# Side-chain swaps in a minibinder for a RES domain protein

The target, a RES domain-containing protein from Desulfoluna: MITLYRITSRRFGRDAAEAFSGDGARLYPGRWNSGGTPVVYTAETLSLAMLEMLVHLDEAMLAQRYVYFTLEVPDASVISLSPLLLPEGWASYPAPSATRQLGDAWLLAGEFLALKVPSALNPVEHTFLINPSHPDFSHCTVSGPISFVFDERLKDRT

The starting binder, 85 residues long: QTKEEKLEELGAKAFEELFKDFLKKYGDDDDDDDDDDLFSFSSLSELAQAFFKKNPRKLLGIMFWLEAHPDTPEAKILIKAVKSQ

The site spans target residues 75 to 112. It includes a strand carrying Val78 and Ile79, a leucine-rich stretch from Leu81 to Leu86, a helix running through Ala105 and Ala109, and a loop bearing Glu111 and Phe112. The binder faces it mainly with helices 1, 3 and 4.

Every structure and binding outcome here is a prediction from modeling, not a measurement. Each step is compared with the incumbent, the best design so far.

## The central helices and the C-terminal end

Step 1. What does p.Gln49Arg do in binder helix 2, where glutamine only grazes target Gln101?

Result: The variant scores below the incumbent, and no reliable pose emerges. A longer, charged side chain may suit this edge poorly, though such a faint original contact explains little.

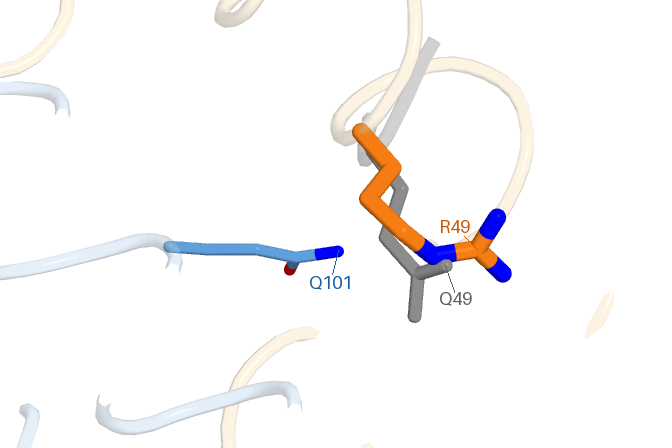
Binder p.Gln49Arg beside target Gln101, with the old side chain gray, the new one orange and target residues blue. These views use one predicted model apiece and draw its polar contacts as dashes; some don't hold up in repeat predictions, and the text doesn't count them.

Step 2. In helix 3, binder Leu66 brushes target Leu84 and Leu85. How does its isomer fare, in p.Leu66Ile?

Result: Computed binding goes up sharply, and this becomes the incumbent. Ile66 itself only brushes target Leu85. Farther off, binder Lys3 leaves the backbone of target Glu111, hydrogen-bonds to the backbones of Asp75 and Val78, and rests against Ala76. The benefit may therefore come from a subtle change in how the binder sits.

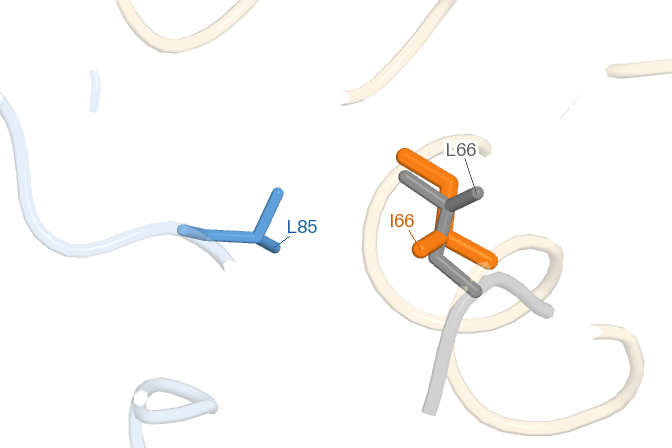
Binder p.Leu66Ile with target Leu85.

Step 3. Binder Lys83, in helix 4, lies against target Leu85 and Pro87. What happens with p.Lys83Met?

Result: The swap is expected to reduce affinity greatly, and the model cannot place the binder with confidence. Methionine keeps a long, greasy chain, so the missing charged tip may be what matters.

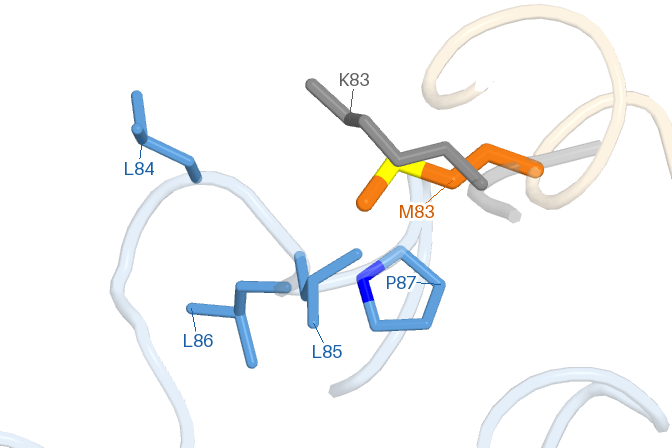
Binder p.Lys83Met near target Leu84, Leu85, Leu86 and Pro87.

Step 4. Binder Leu60, in helix 3, nestles against target Ala105, Trp106 and Ala109. What is the effect of p.Leu60Ile?

Result: It is computed to be strongly unfavorable. Ile60 keeps Ala105 and Trp106 but trades Ala109 for target Ile79, while binder Met63 shifts from target Leu102 to Leu81. Isoleucine branches closer to the backbone, which probably disturbs a close fit between the helices.

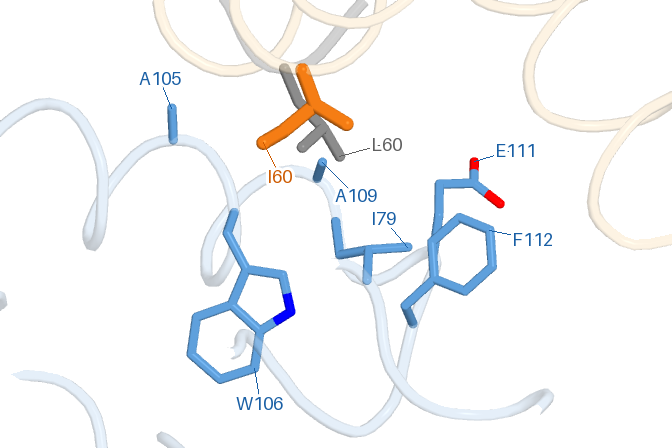
Binder p.Leu60Ile among target Ile79, Ala105, Trp106, Ala109, Glu111 and Phe112.

## The strand and the leucine-rich stretch

Step 5. How do p.Lys3Ile, p.Phe64Asn and p.Pro70Leu act together? Binder Lys3 bonds to the target backbone at Asp75 and Val78, Phe64 covers target Ile79 and Phe112, and Pro70 skims target Leu84.

Result: The trio scores far below the incumbent, with no trustworthy pose. It removes a hydrogen-bond donor, an aromatic contact and a rigid loop residue at once, so no single swap can take the blame.

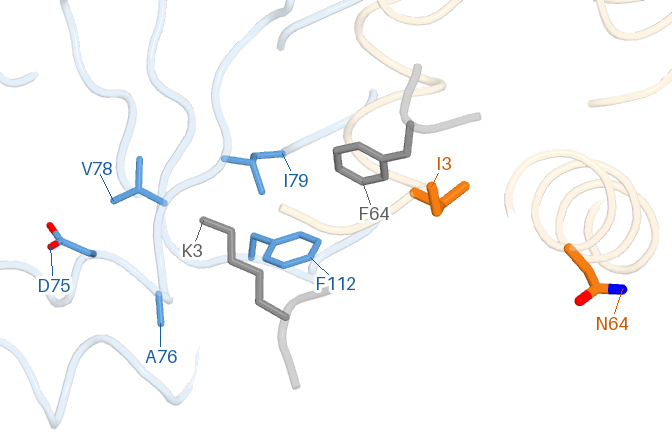
Binder p.Lys3Ile and p.Phe64Asn, laid onto the earlier pose, with target Asp75, Ala76, Val78, Ile79 and Phe112.

Step 6. The binder's last residue, Gln85, hydrogen-bonds through its backbone to target Ser97. What does p.Gln85Leu bring?

Result: Computed binding goes up, and the swap is carried forward. Leucine keeps that bond and adds packing against target Ala98 and Gln101, although binder Phe64 loses target Phe112. A nonpolar side chain plausibly covers this end of the target helix better.

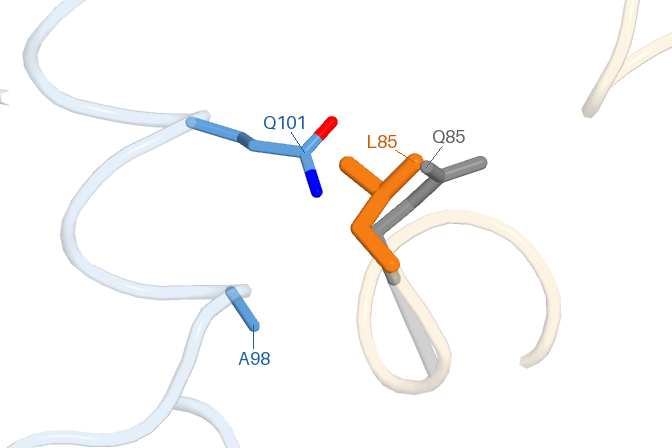
Binder p.Gln85Leu with target Ala98 and Gln101.

Step 7. Binder Leu59, in helix 3, sits on target Ala105. What follows from p.Leu59Arg?

Result: A large drop in computed binding follows, and the pose becomes uncertain. Alanine offers a charge no partner, so arginine is probably costly to bury here.

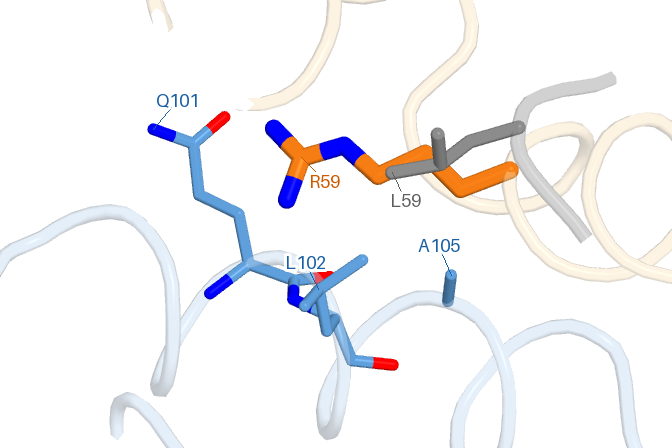
Binder p.Leu59Arg, laid onto the earlier pose, near target Gln101, Leu102 and Ala105.

Step 8. Binder Lys83 now leans on target Leu85. How does p.Lys83Arg compare?

Result: The two score about the same, and the incumbent stays. Arginine keeps Leu85, reaches target Pro87 and hydrogen-bonds to the backbone of Leu86, while binder Lys3 loses target Ala76. Set beside the methionine result, this suggests that either long, basic residue serves.

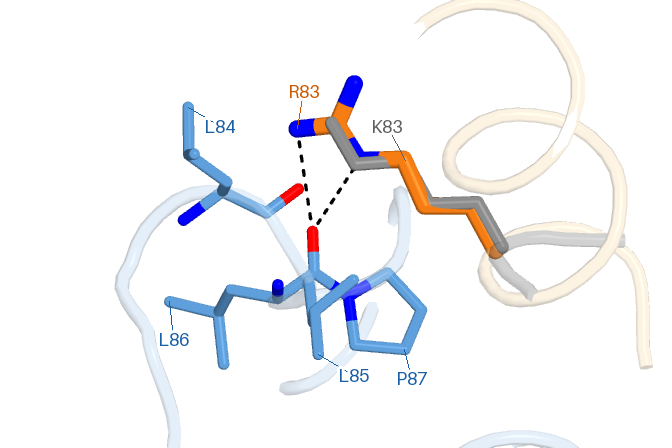
Binder p.Lys83Arg beside target Leu84, Leu85, Leu86 and Pro87.

Step 9. What about combining p.Glu16Lys, p.Phe64Ile and p.Lys83Arg? Binder Glu16, in helix 1, has no lasting target contact, Phe64 touches target Ile79, and Lys83 touches target Leu85.

Result: The combination scores above the incumbent and replaces it, with all three swaps kept. Lys16 has no steady partner, Ile64 grazes target Phe112, and Arg83 again bonds to the Leu86 backbone. Binder Leu60 moves from target Trp106 to Ala109, binder Glu67 gains a hydrogen bond to target Ser82, and the terminal bond to target Ser97 disappears. Since Arg83 alone made little difference, the other swaps probably contribute, but their shares are unknown.

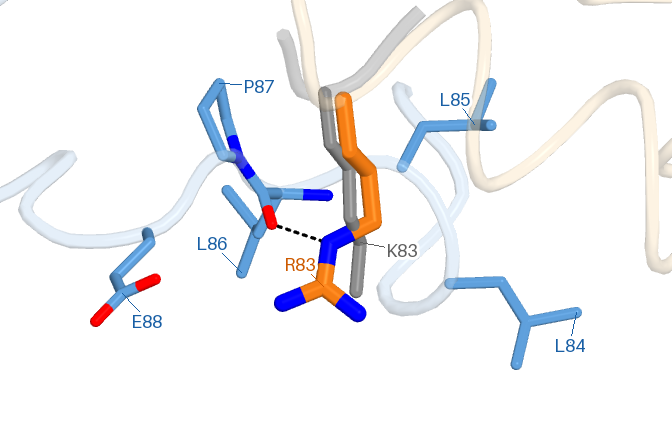
Binder p.Lys83Arg with target Leu84, Leu85, Leu86, Pro87 and Glu88.

## The binder's periphery

Step 10. Binder Glu4, in helix 1, makes no steady contact with the target. What does reversing its charge with p.Glu4Lys do?

Result: The reversal is expected to reduce affinity. Lys4 finds no partner either. The bond to target Ser97 returns, but binder Pro56 and Arg57 both lose their hold on target Ala109. The effect looks indirect, and its cause is unclear.

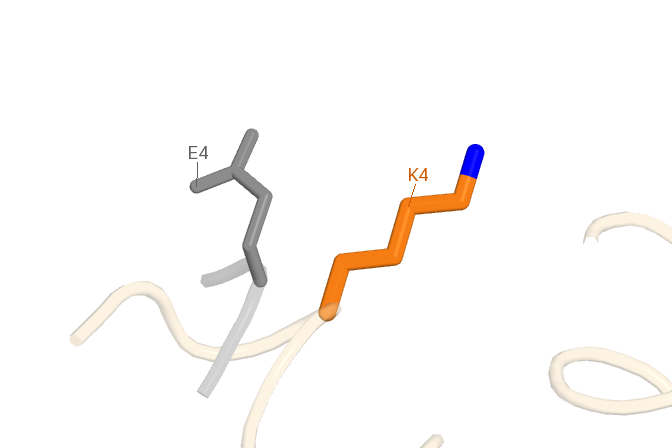
Binder p.Glu4Lys, with the old binder laid onto the new pose and no target residue close enough to draw.

Step 11. Binder Asp30 lies in an acidic loop, without a regular target partner. Does p.Asp30Met matter?

Result: Computed binding is essentially unchanged, so Asp30 stays. Methionine also remains unengaged, as fits a position outside the interface.

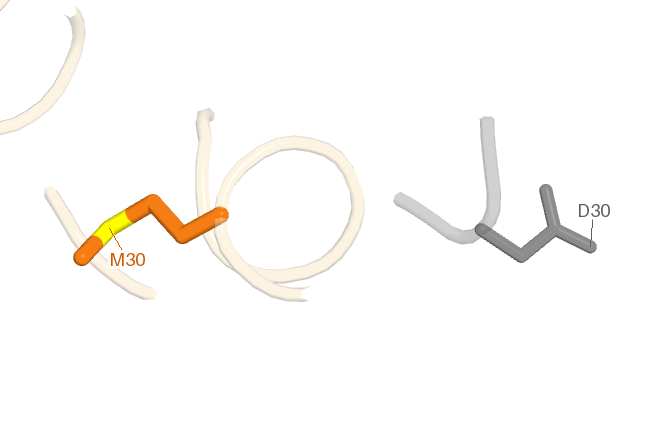
Binder p.Asp30Met, with the old binder laid onto the new pose and no target residue near enough to show.

## Helix 3 and the two termini

Step 12. Binder Glu67, in helix 3, hydrogen-bonds to target Ser82. What if p.Glu67Asp shortens it?

Result: The variant scores level with the incumbent and is not adopted. Aspartate still touches Ser82 without the hydrogen bond, suggesting that this bond contributes little.

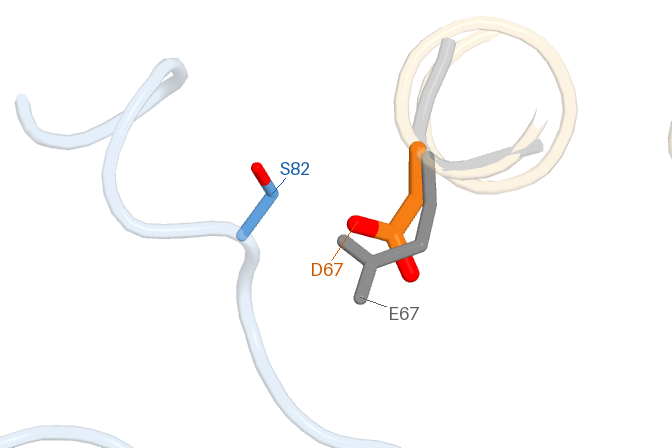
Binder p.Glu67Asp with target Ser82.

Step 13. Binder Met63, in helix 3, fits against target Leu85 and Leu102. How is p.Met63Tyr received?

Result: Computed binding goes down steeply. Tyrosine keeps both leucines and adds target Leu81, but binder Pro56 loses target Ala105 and Ala109, and binder Arg57 loses its bond to the Ala109 backbone. The rigid ring probably pushes helix 3 out of position where flexible methionine can adapt.

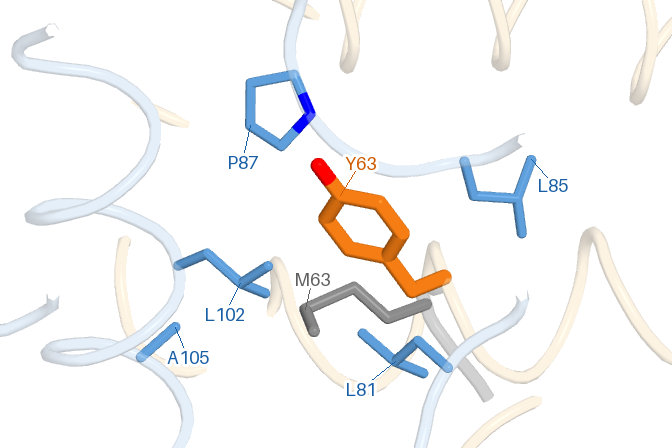
Binder p.Met63Tyr among target Leu81, Leu85, Pro87, Leu102 and Ala105.

Step 14. What comes of p.Lys3Gln, p.Ile79Thr and p.Leu85Phe together? Binder Lys3 engages target Ala76 and Val78, binder Ile79 contacts target Leu84 and Leu85, and binder Leu85 covers target Ala98 and Gln101.

Result: The set is computed to be highly unfavorable. Gln3 bonds to target Glu111 instead, Thr79 keeps only Leu84, and Phe85 retains its packing and regains the Ser97 bond. Binder Arg57 and Glu67 lose hydrogen bonds to target Ala109 and Ser82. Leaving the strand or thinning the hydrophobic cover could each hurt, but the swaps are not separated.

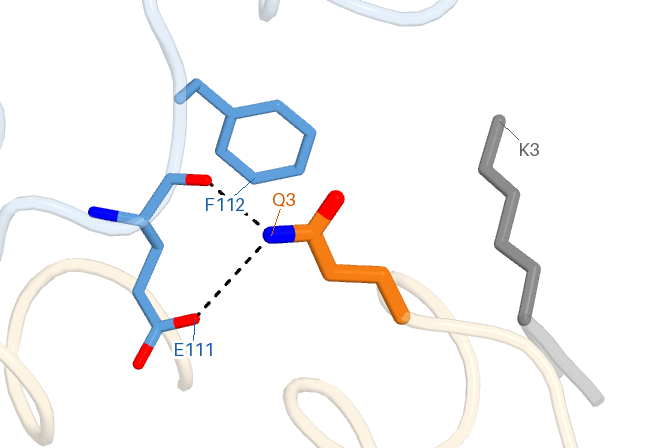
Binder p.Lys3Gln near target Glu111 and Phe112, with the old binder laid onto the new pose.

Step 15. And p.Gln1Met with p.Glu67Asp and p.Leu85Phe? Binder Gln1 has no stable contact, Glu67 bonds to target Ser82, and binder Leu85 lies on target Ala98 and Gln101.

Result: This variant scores far below the incumbent. Met1 stays free, Asp67 bonds to Ser82, and Phe85 behaves as before. Binder Lys3 leaves the strand for target Glu111 and Phe112, and binder Lys6 loses its bond to the Glu111 backbone. Asp67 was neutral alone, so suspicion falls on the bulky Phe85, shared with step 14, though it is never tested by itself.

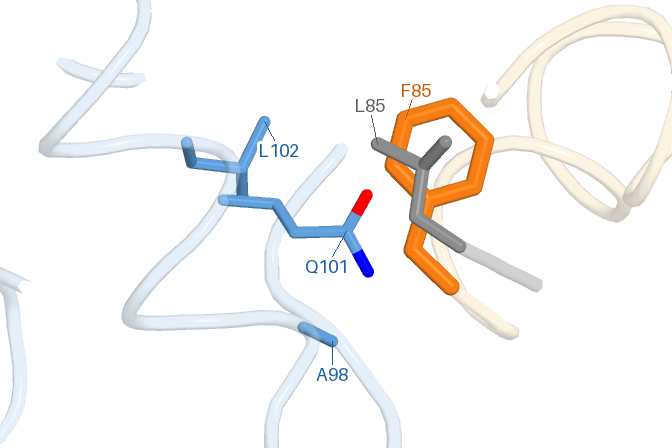
Binder p.Leu85Phe with target Ala98, Gln101 and Leu102.

## The whole interface

The best design comes from step 9 and carries p.Glu16Lys, p.Leu66Ile, p.Phe64Ile, p.Lys83Arg and p.Gln85Leu. It scores far above the start, with a confidently predicted interface.

Its sequence: QTKEEKLEELGAKAFKELFKDFLKKYGDDDDDDDDDDLFSFSSLSELAQAFFKKNPRKLLGIMIWIEAHPDTPEAKILIKAVRSL

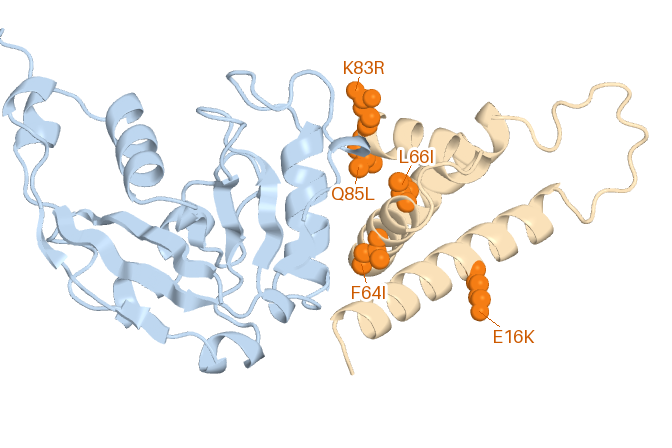
The final complex, with the target pale blue, the binder pale orange and side chains that differ from the start as orange spheres.

The predictions favor a closely fitted, nonaromatic hydrophobic core. Binder Pro56, Leu59 and Leu60 cover the target helix around Ala105 and Ala109, and flexible Met63 spans target Leu85 and Leu102. Binder Ile66, Ile79 and Val82 gather around target Leu85, while the terminal leucine covers target Ala98 and Gln101.

At the rim, the models favor long, basic side chains: binder Lys3 at the target's Val78 backbone, Lys6 and Arg57 in salt bridges with target Glu111, and lysine or arginine at binder position 83. Binder Leu7 and Leu10 add packing on target Phe112. Binder positions 30 and 67 tolerate the swaps tried.

The predictions argue against arginine at binder position 49 or 59, lysine at 4, isoleucine at 60, tyrosine at 63, methionine at 83 and, less certainly, phenylalanine at 85. Here, extra contacts do not guarantee better computed binding, and even one isomer swapped for another can change it greatly.